The target is a ribonuclease H protein of the At1g65750 family from Cajanus cajan, or possibly one domain of it.

Target sequence: MSSLFRTLWGPQERVARQEHHVTCLQASQGQVTVHVDGSALGSPGPAGYGGLCRDNFGRWLMGFYGDAGVGDNLKAELLAILHGMKLAWRANFRNILCVSDSLLAVNLVLGPLDVLHKYAPIIAHIKELLQQSWSVCVCHSLR

Starting binder: MKSPEELIKLGEKLLSTSDIEEREKIKKELYSSMEEIVKEIKEKGIPQYLFTEYFMLLVFLKRVIKEAEAEEEKRKEKQ

In silico complex, binder last:
């Protein structure tokens, strides 16, 4: 892989993966909260994203981080949402609350798509993920 | 400077440790390491592949610390 992306598994998720008890995971899981962050060094500059997933009991399930390329903070925040949602889908989480501290990113994701926005492709991809067969919300957290 | 693996283990330890004094010790160690990373990036330059990994790790570790602090705030509200 030319770009760095790394996933970290919490204790409960490591056990489930080793035992291959997919049915047990679905039966025992409520809403999974995905906290996402993005940051860039400059505008534009090198950028990264990261996040942490928790179950409805507050236990951390997994963490992740990855390369957001070159861009500004908004690009990094949008990629954090995108990759956090992709990871949650791949981990078979189907009831998701994605939490970002970027009000602008959340508004772009939830509002109508402006096809002329410089990050329209990323925003459109996130909107596609929102339409998959799952219960997913994206919200802003006060910081 | 700590390796990415060492920093990740500190983050995992912070999330799994409940003792407030131990959590504060871990947070102080993480903040010190993160400051060192920022300084190395700004003053000395580092190879691009190391910069990328360390910078991304800074983003993740800030989230880990925020989550630990949110847990601590919830504990205070419950007392």
């Amino acid at each position: 892989m030319s770009s760095l992306f790394r996933t970290l598994w919490g204790p409960q998720e490591r056990v489930a993966r080793q035992e291959h008890h997919v049915t047990c995971l679905q039966a025992s899981q409520g809403q999974v909260t995905v906290h996402v962050d993005g940051s860039a060094l400059g505008s534009p500059g090198p950028a990264g994203y990261g996040g942490l997933c928790r179950d409805n009991f507050g236990r951390w399930l997994m963490g992740f981080y990855g390369d957001a390329g070159v861009g500004d903070n908004l690009k990094a925040e949008l990629l954090a949402i995108l990759h956090g949602m992709k990871l949650a889908w791949r981990a078979n989480f189907r009831n998701i609350l994605c939490v970002s501290d970027s009000l602008l990113a959340v508004n772009l994701v939830l509002g109508p798509l402006d096809v002329l926005h410089k990050y329209a492709p990323i925003i459109a991809h996130i909107k596609e993920l929102l339409q998959q067969s799952w219960s997913v919300c994206v919200c802003h957290s006060l910081r | 400077m700590k390796s990415p693996e060492e920093l990740i283990k500190l983050g995992e330890k912070l999330l799994s440790t409940s003792d407030i004094e131990e959590r504060e010790k871990i947070k102080k160690e993480l903040y010190s390491s993160m400051e060192e990373i920022v300084k190395e990036i700004k003053e000395k330059g580092i190879p691009q592949y190391l910069f990328t990994e360390y910078f991304m790790l800074l983003v993740f570790l800030k989230r880990v610390i925020k989550e630990a602090e949110a847990e601590e705030e919830k504990r205070k509200e419950k007392q």

All structures and outcomes here are computed rather than measured, with each effect judged by comparing predicted interfaces.

The first step pairs I8D with R63L, and together they probably impair binding. On the binder's first helix, Ile8 rests against the target's Leu8 and Tyr65, whereas Asp8 keeps only Tyr65, now with a hydrogen bond. On the third helix, Arg63 touches target His35 and forms a salt bridge with Asp37; Leu63 gives these up and lies against Val36, Asp37, Gly51 and Leu52. This step alone cannot apportion the blame, and the starting design remains the running best.

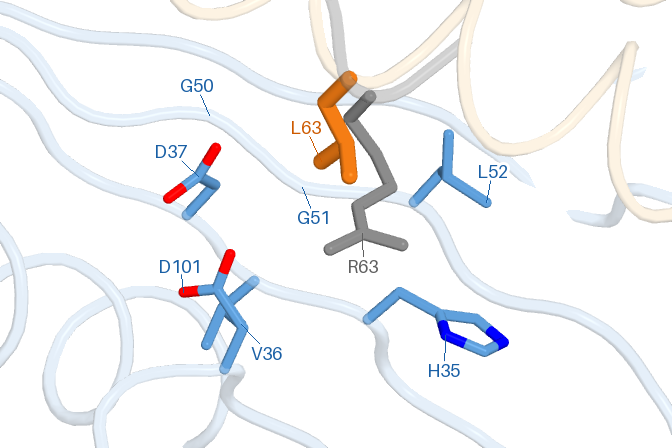
R63L near target His35, Val36, Asp37, Gly51 and Leu52, with the old side chain gray, the new one orange and target residues blue. These views use one predicted model apiece and draw its polar contacts as dashes; the discussion ignores those that don't recur across predictions.

Following I8D alone, the binder is predicted to bind far more weakly. No reliable bound arrangement emerges, so there are no new contacts to read. A reasonable inference is that the patch formed by target Leu8 and Tyr65 prefers a hydrophobic partner, since a carboxylate is costly to pull out of water. Ile8 stays.

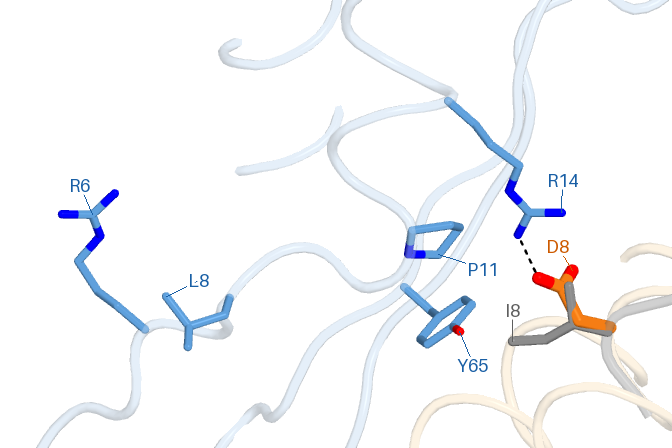
I8D with target Arg6, Leu8, Pro11, Arg14 and Tyr65.

The variant carrying I41A and F51Y shows no real gain or loss in predicted binding. Ile41, on the binder's second helix, only grazes target Leu41, so alanine has little contact to lose. Binder Tyr51 lies against target Leu41 and Pro46 just as Phe51 does, suggesting that either ring serves. Neither substitution is carried forward.

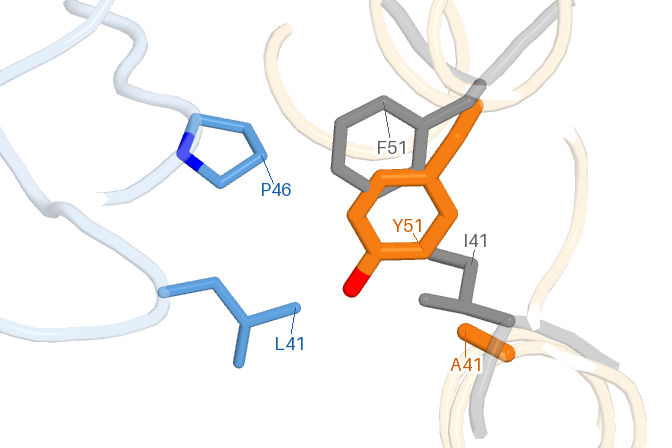
F51Y and I41A with target Leu41 and Pro46.

For L15N, the computed verdict is detrimental. Binder Leu15 nestles against the target's Leu52 and Trp60. Asn15 still reaches Trp60 and hydrogen-bonds to target Arg54, but loses Leu52. New salt bridges appear elsewhere, from binder Glu12 to target Arg14 and from binder Arg63 to target Asp101, yet they apparently cannot repay the lost hydrophobic contact. Leucine is retained.

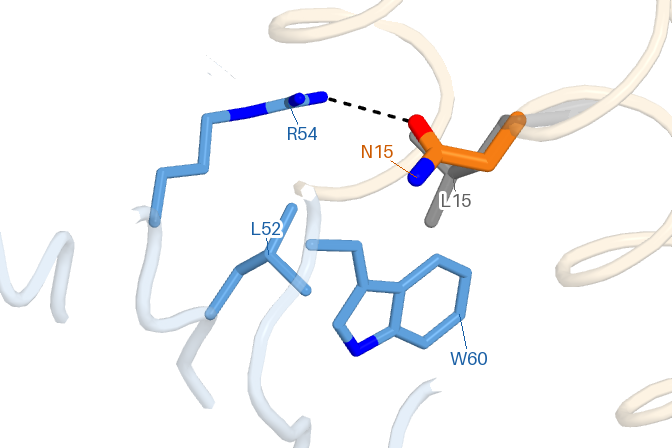
L15N with target Leu52, Arg54 and Trp60.

F51M amounts to a predicted setback and is set aside. Binder Phe51 leans on target Leu41 and Pro46, while Met51 makes no lasting contact with the target. Because tyrosine preserves those contacts, the position seems to need a broad, rigid ring, which a flexible hydrophobic chain does not replace.

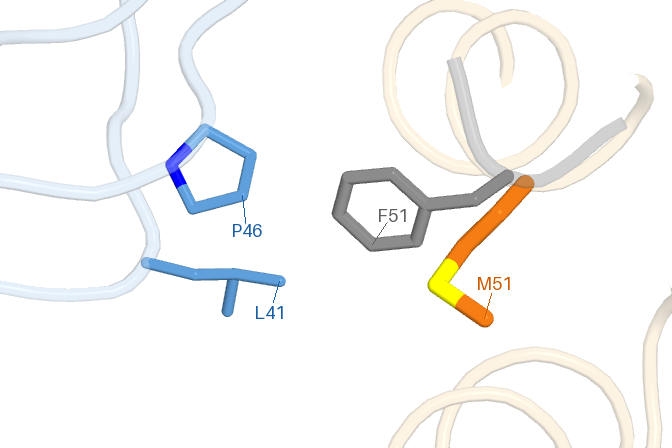
F51M with target Leu41 and Pro46.

With G11A and M56S, modelled binding improves, and this variant becomes the running best. Binder Met56 spreads across target Leu4, Tyr65, Gly66 and Asp67. The smaller Ser56 keeps Tyr65 and Gly66 and adds a hydrogen bond to the Gly66 backbone, plausibly a neat fit against this strand. Binder position 11 has no stable target contact before or after, although alanine generally supports a helix better than glycine does. Either substitution, or both, could be responsible.

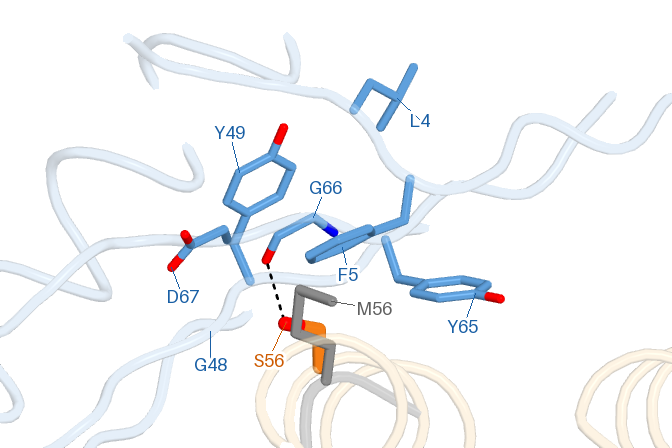
M56S with target Leu4, Tyr65, Gly66 and Asp67.

R63N probably impairs binding severely. In the running best, Arg63 lies against target His35 and Asp37 and forms salt bridges with Asp37 and Asp101. Asn63 still touches Asp37 and hydrogen-bonds to the backbone of target His35 and Gly50, but the salt bridges vanish, as does the one between binder Glu67 and target Arg54. A short amide may simply offer too little, having neither arginine's charge nor its long nonpolar stem. The substitution is discarded.

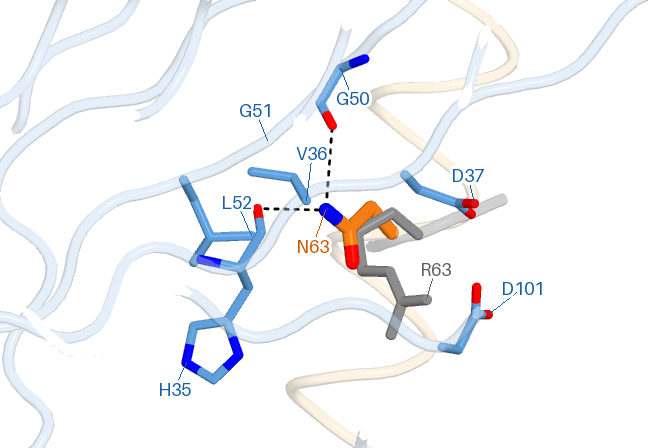
R63N with target His35, Asp37, Gly50 and Asp101.

Following E67K, the binder is expected to hold the target much more weakly. Binder Glu67 hydrogen-bonds to target His35, contacts Leu52 and pairs with the charge of Arg54. Lys67 loses these interactions and brings its own positive charge up against Arg54. Repulsion on top of the lost contacts is the likely cause, and Glu67 stays.

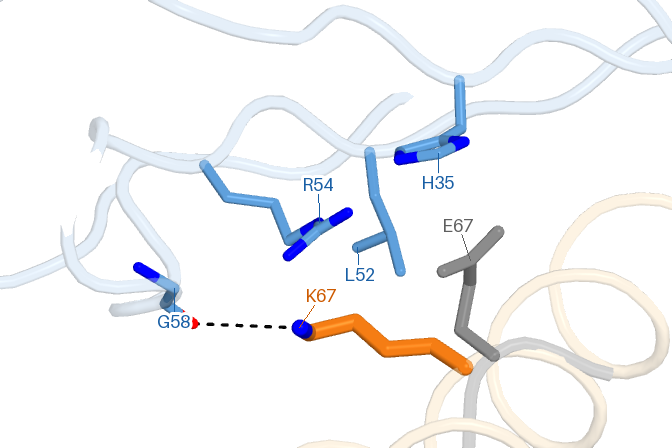
E67K with target His35, Leu52 and Arg54.

The S56D variant is one to drop, with far worse predicted binding. Like Ser56, binder Asp56 sits against target Tyr65 and Gly66, but its hydrogen bond goes to the backbone of Asp67 instead of Gly66. So modest a change in contacts does not explain so large a loss. Perhaps the cost lies in confining a negative charge close to the target's acidic Asp67.

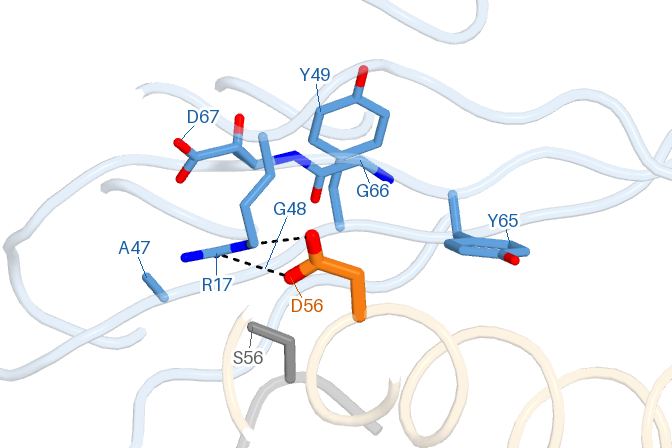
S56D with target Tyr65, Gly66 and Asp67.

For F60Q, the computed verdict is strongly detrimental. Binder Phe60 covers target Leu8, Gly51, Gly63 and Tyr65, and with glutamine the binder cannot be placed with any confidence. Glycines in a strand leave room for a large ring to lie close to the backbone, and a polar, flexible side chain presumably fills that space poorly. Phe60 is retained.

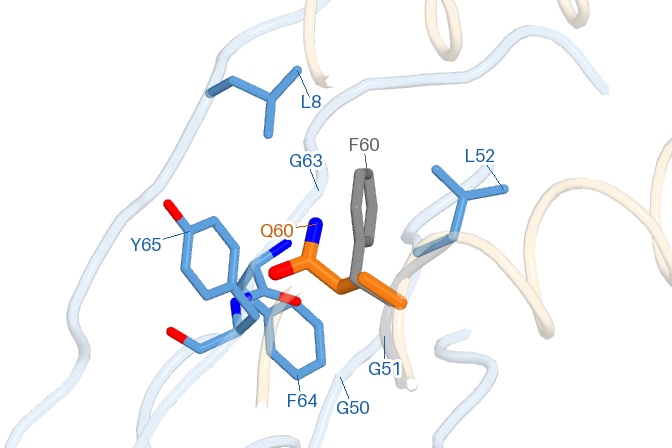
F60Q, with the variant laid onto the earlier design's pose, near target Leu8, Gly51, Gly63 and Tyr65.

S56R comes out as a large predicted setback. Binder Arg56 touches target Tyr65, Gly66 and Asp67 but lacks serine's hydrogen bond to the Gly66 backbone. Length alone is an incomplete explanation, since the original methionine reaches these residues too. Taken with S56D, the result suggests that this site dislikes charge of either sign. The running best keeps serine.

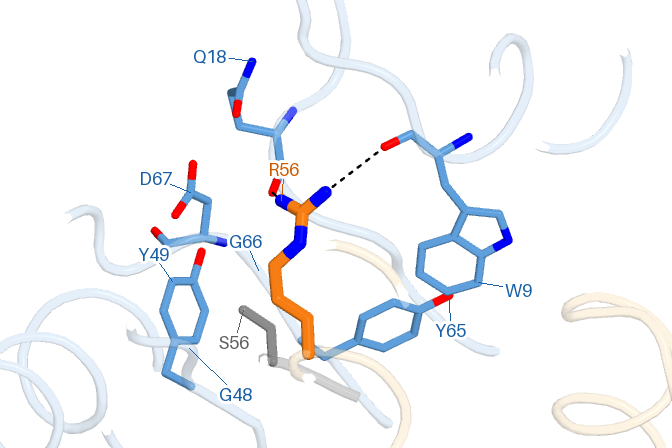
S56R with target Tyr49, Tyr65, Gly66 and Asp67.

With L57Y, modelled binding weakens sharply, so leucine stays. Binder Leu57 rests on target Tyr65, and Tyr57 keeps that contact while adding a hydrogen bond. The contacts do not account for the loss, though the larger ring may be hard to accommodate among the other binder side chains around Tyr65.

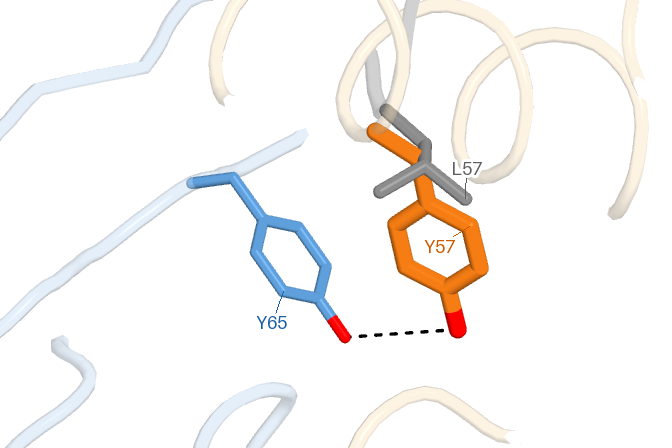
L57Y with target Tyr65.

E53P probably makes little difference to binding. Binder Glu53 forms a salt bridge with target Arg6 and a hydrogen bond with Tyr65, whereas Pro53 only brushes Val15, Ala16 and Tyr65. The binder also shifts: its Met1, Pro4 and Ala11 now meet target Leu8, Trp9 and Trp60, respectively, while its Ile8 and Phe60 leave target Leu8 and its Leu15 leaves Leu52. The gains may offset the losses, a reminder that similar outcomes can conceal different interfaces. The substitution is not adopted.

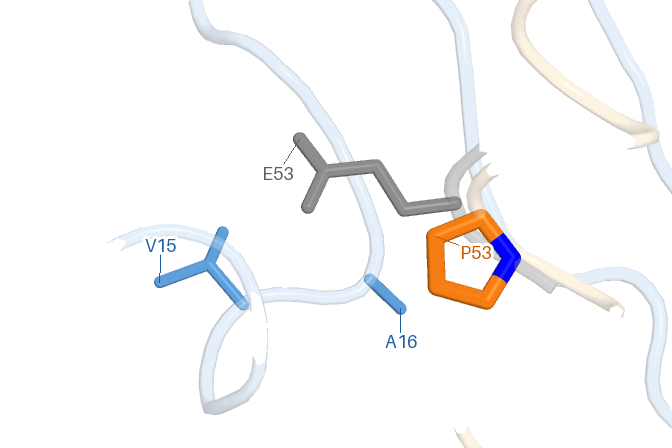
E53P, with the old binder laid onto the new pose, near target Val15 and Ala16.

Following S56Y and F60V together, predicted binding is far weaker, and no dependable complex emerges. At binder position 56, tyrosine puts a bulky ring where serine fits against target Tyr65 and Gly66. At position 60, valine removes the ring that spans target Leu8, Gly51, Gly63 and Tyr65. Crowding at one site and a gap at the other are both plausible, but their effects cannot be separated. Both substitutions are dropped.

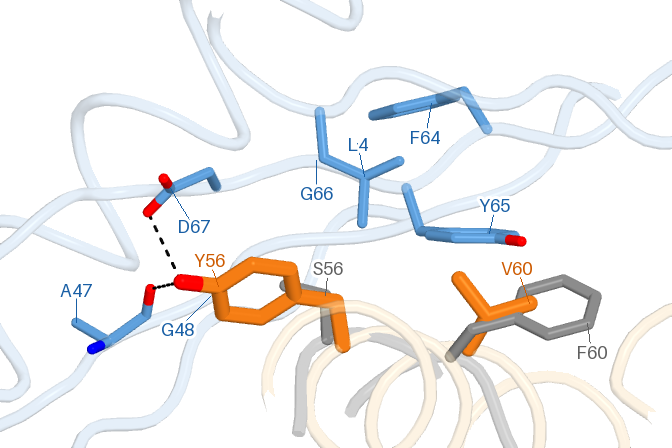
S56Y and F60V with target Phe64, Tyr65, Gly66 and Asp67.

The R63L variant is a keeper, predicted to bind better, and becomes the running best. Binder Leu63 surrenders arginine's salt bridges with target Asp37 and Asp101 and settles against His35, Val36 and Gly51. Nonpolar packing seems to be worth more here than charge pairing, which would also explain why asparagine, offering little of either, fares so badly. In hindsight, the loss in the first step probably comes from I8D, although the binder now also carries Ala11 and Ser56.

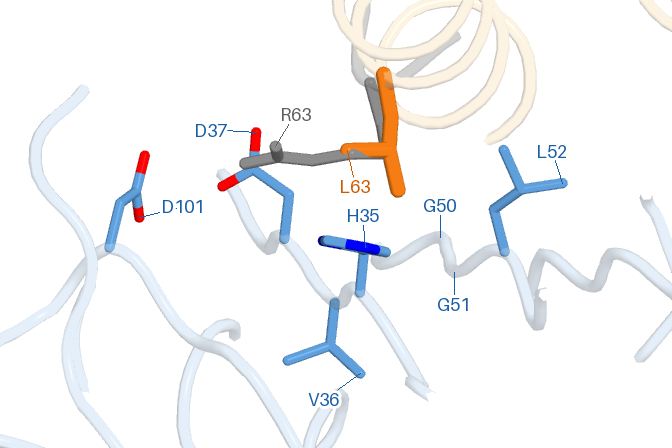
R63L with target His35, Val36, Asp37, Gly51 and Asp101.

For I8D on this new running best, the computed verdict is detrimental. Binder Ile8 contacts target Leu8 and Tyr65, while Asp8 scarcely reaches Tyr65. The effects extend to the third helix, where Thr52 and Glu53 lose target Leu4 and Glu53 loses its hydrogen bond to Tyr65. This again points to a need for a hydrophobic side chain, and Ile8 stays.

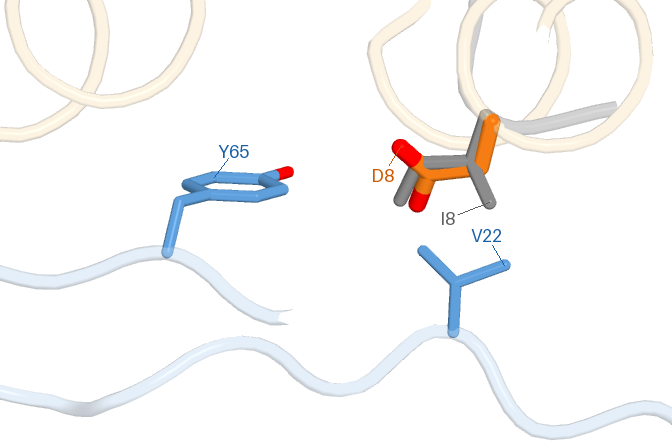
I8D, with the old binder laid onto the new pose, near target Val22 and Tyr65.

The best design overall carries G11A, M56S and R63L, and is predicted to bind far better than the starting design, with a confidently modelled interface.

Final binder: MKSPEELIKLAEKLLSTSDIEEREKIKKELYSSMEEIVKEIKEKGIPQYLFTEYFSLLVFLKLVIKEAEAEEEKRKEKQ

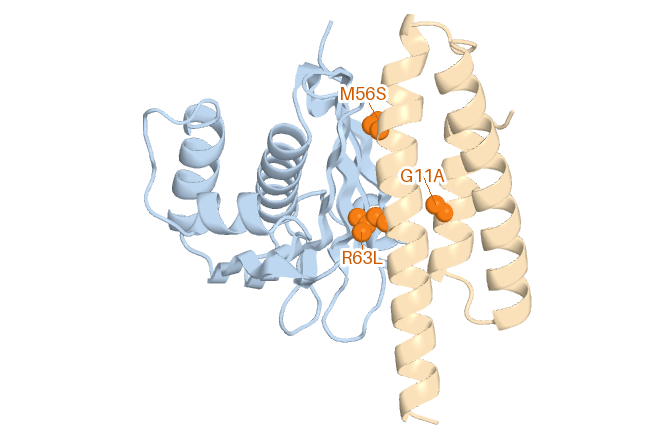
The whole final complex, with the target pale blue, the binder pale orange and the side chains that differ from the start as orange spheres.

Against this target, the predictions favor a binder that lays a mostly nonpolar helical face across the target's strands. On the third helix, that means Phe60 over target Gly51 and Gly63, leucine at 63 against His35 and Val36, leucine at 57 against Tyr65, and an aromatic ring at 51 beside Pro46. Binder Phe55 and Val59 extend this face, though neither is tested by substitution. The first helix adds hydrophobic support, with Ile8 on target Leu8 and Tyr65, and Leu15 on target Leu52 and Trp60.

Among polar binder residues, the predictions favor a small, neutral serine at 56, whose benefit is seen only together with Ala11, and glutamate at 67. In the final design, Glu67 hydrogen-bonds to target His35 while binder Glu71 supplies the salt bridge to Arg54. The predictions disfavor charge at binder position 56, a positive charge at 67, tyrosine at 57, loss of the ring at 51 or 60, and short polar side chains at 8, 15 or 63, even where a substitution brings a new hydrogen bond.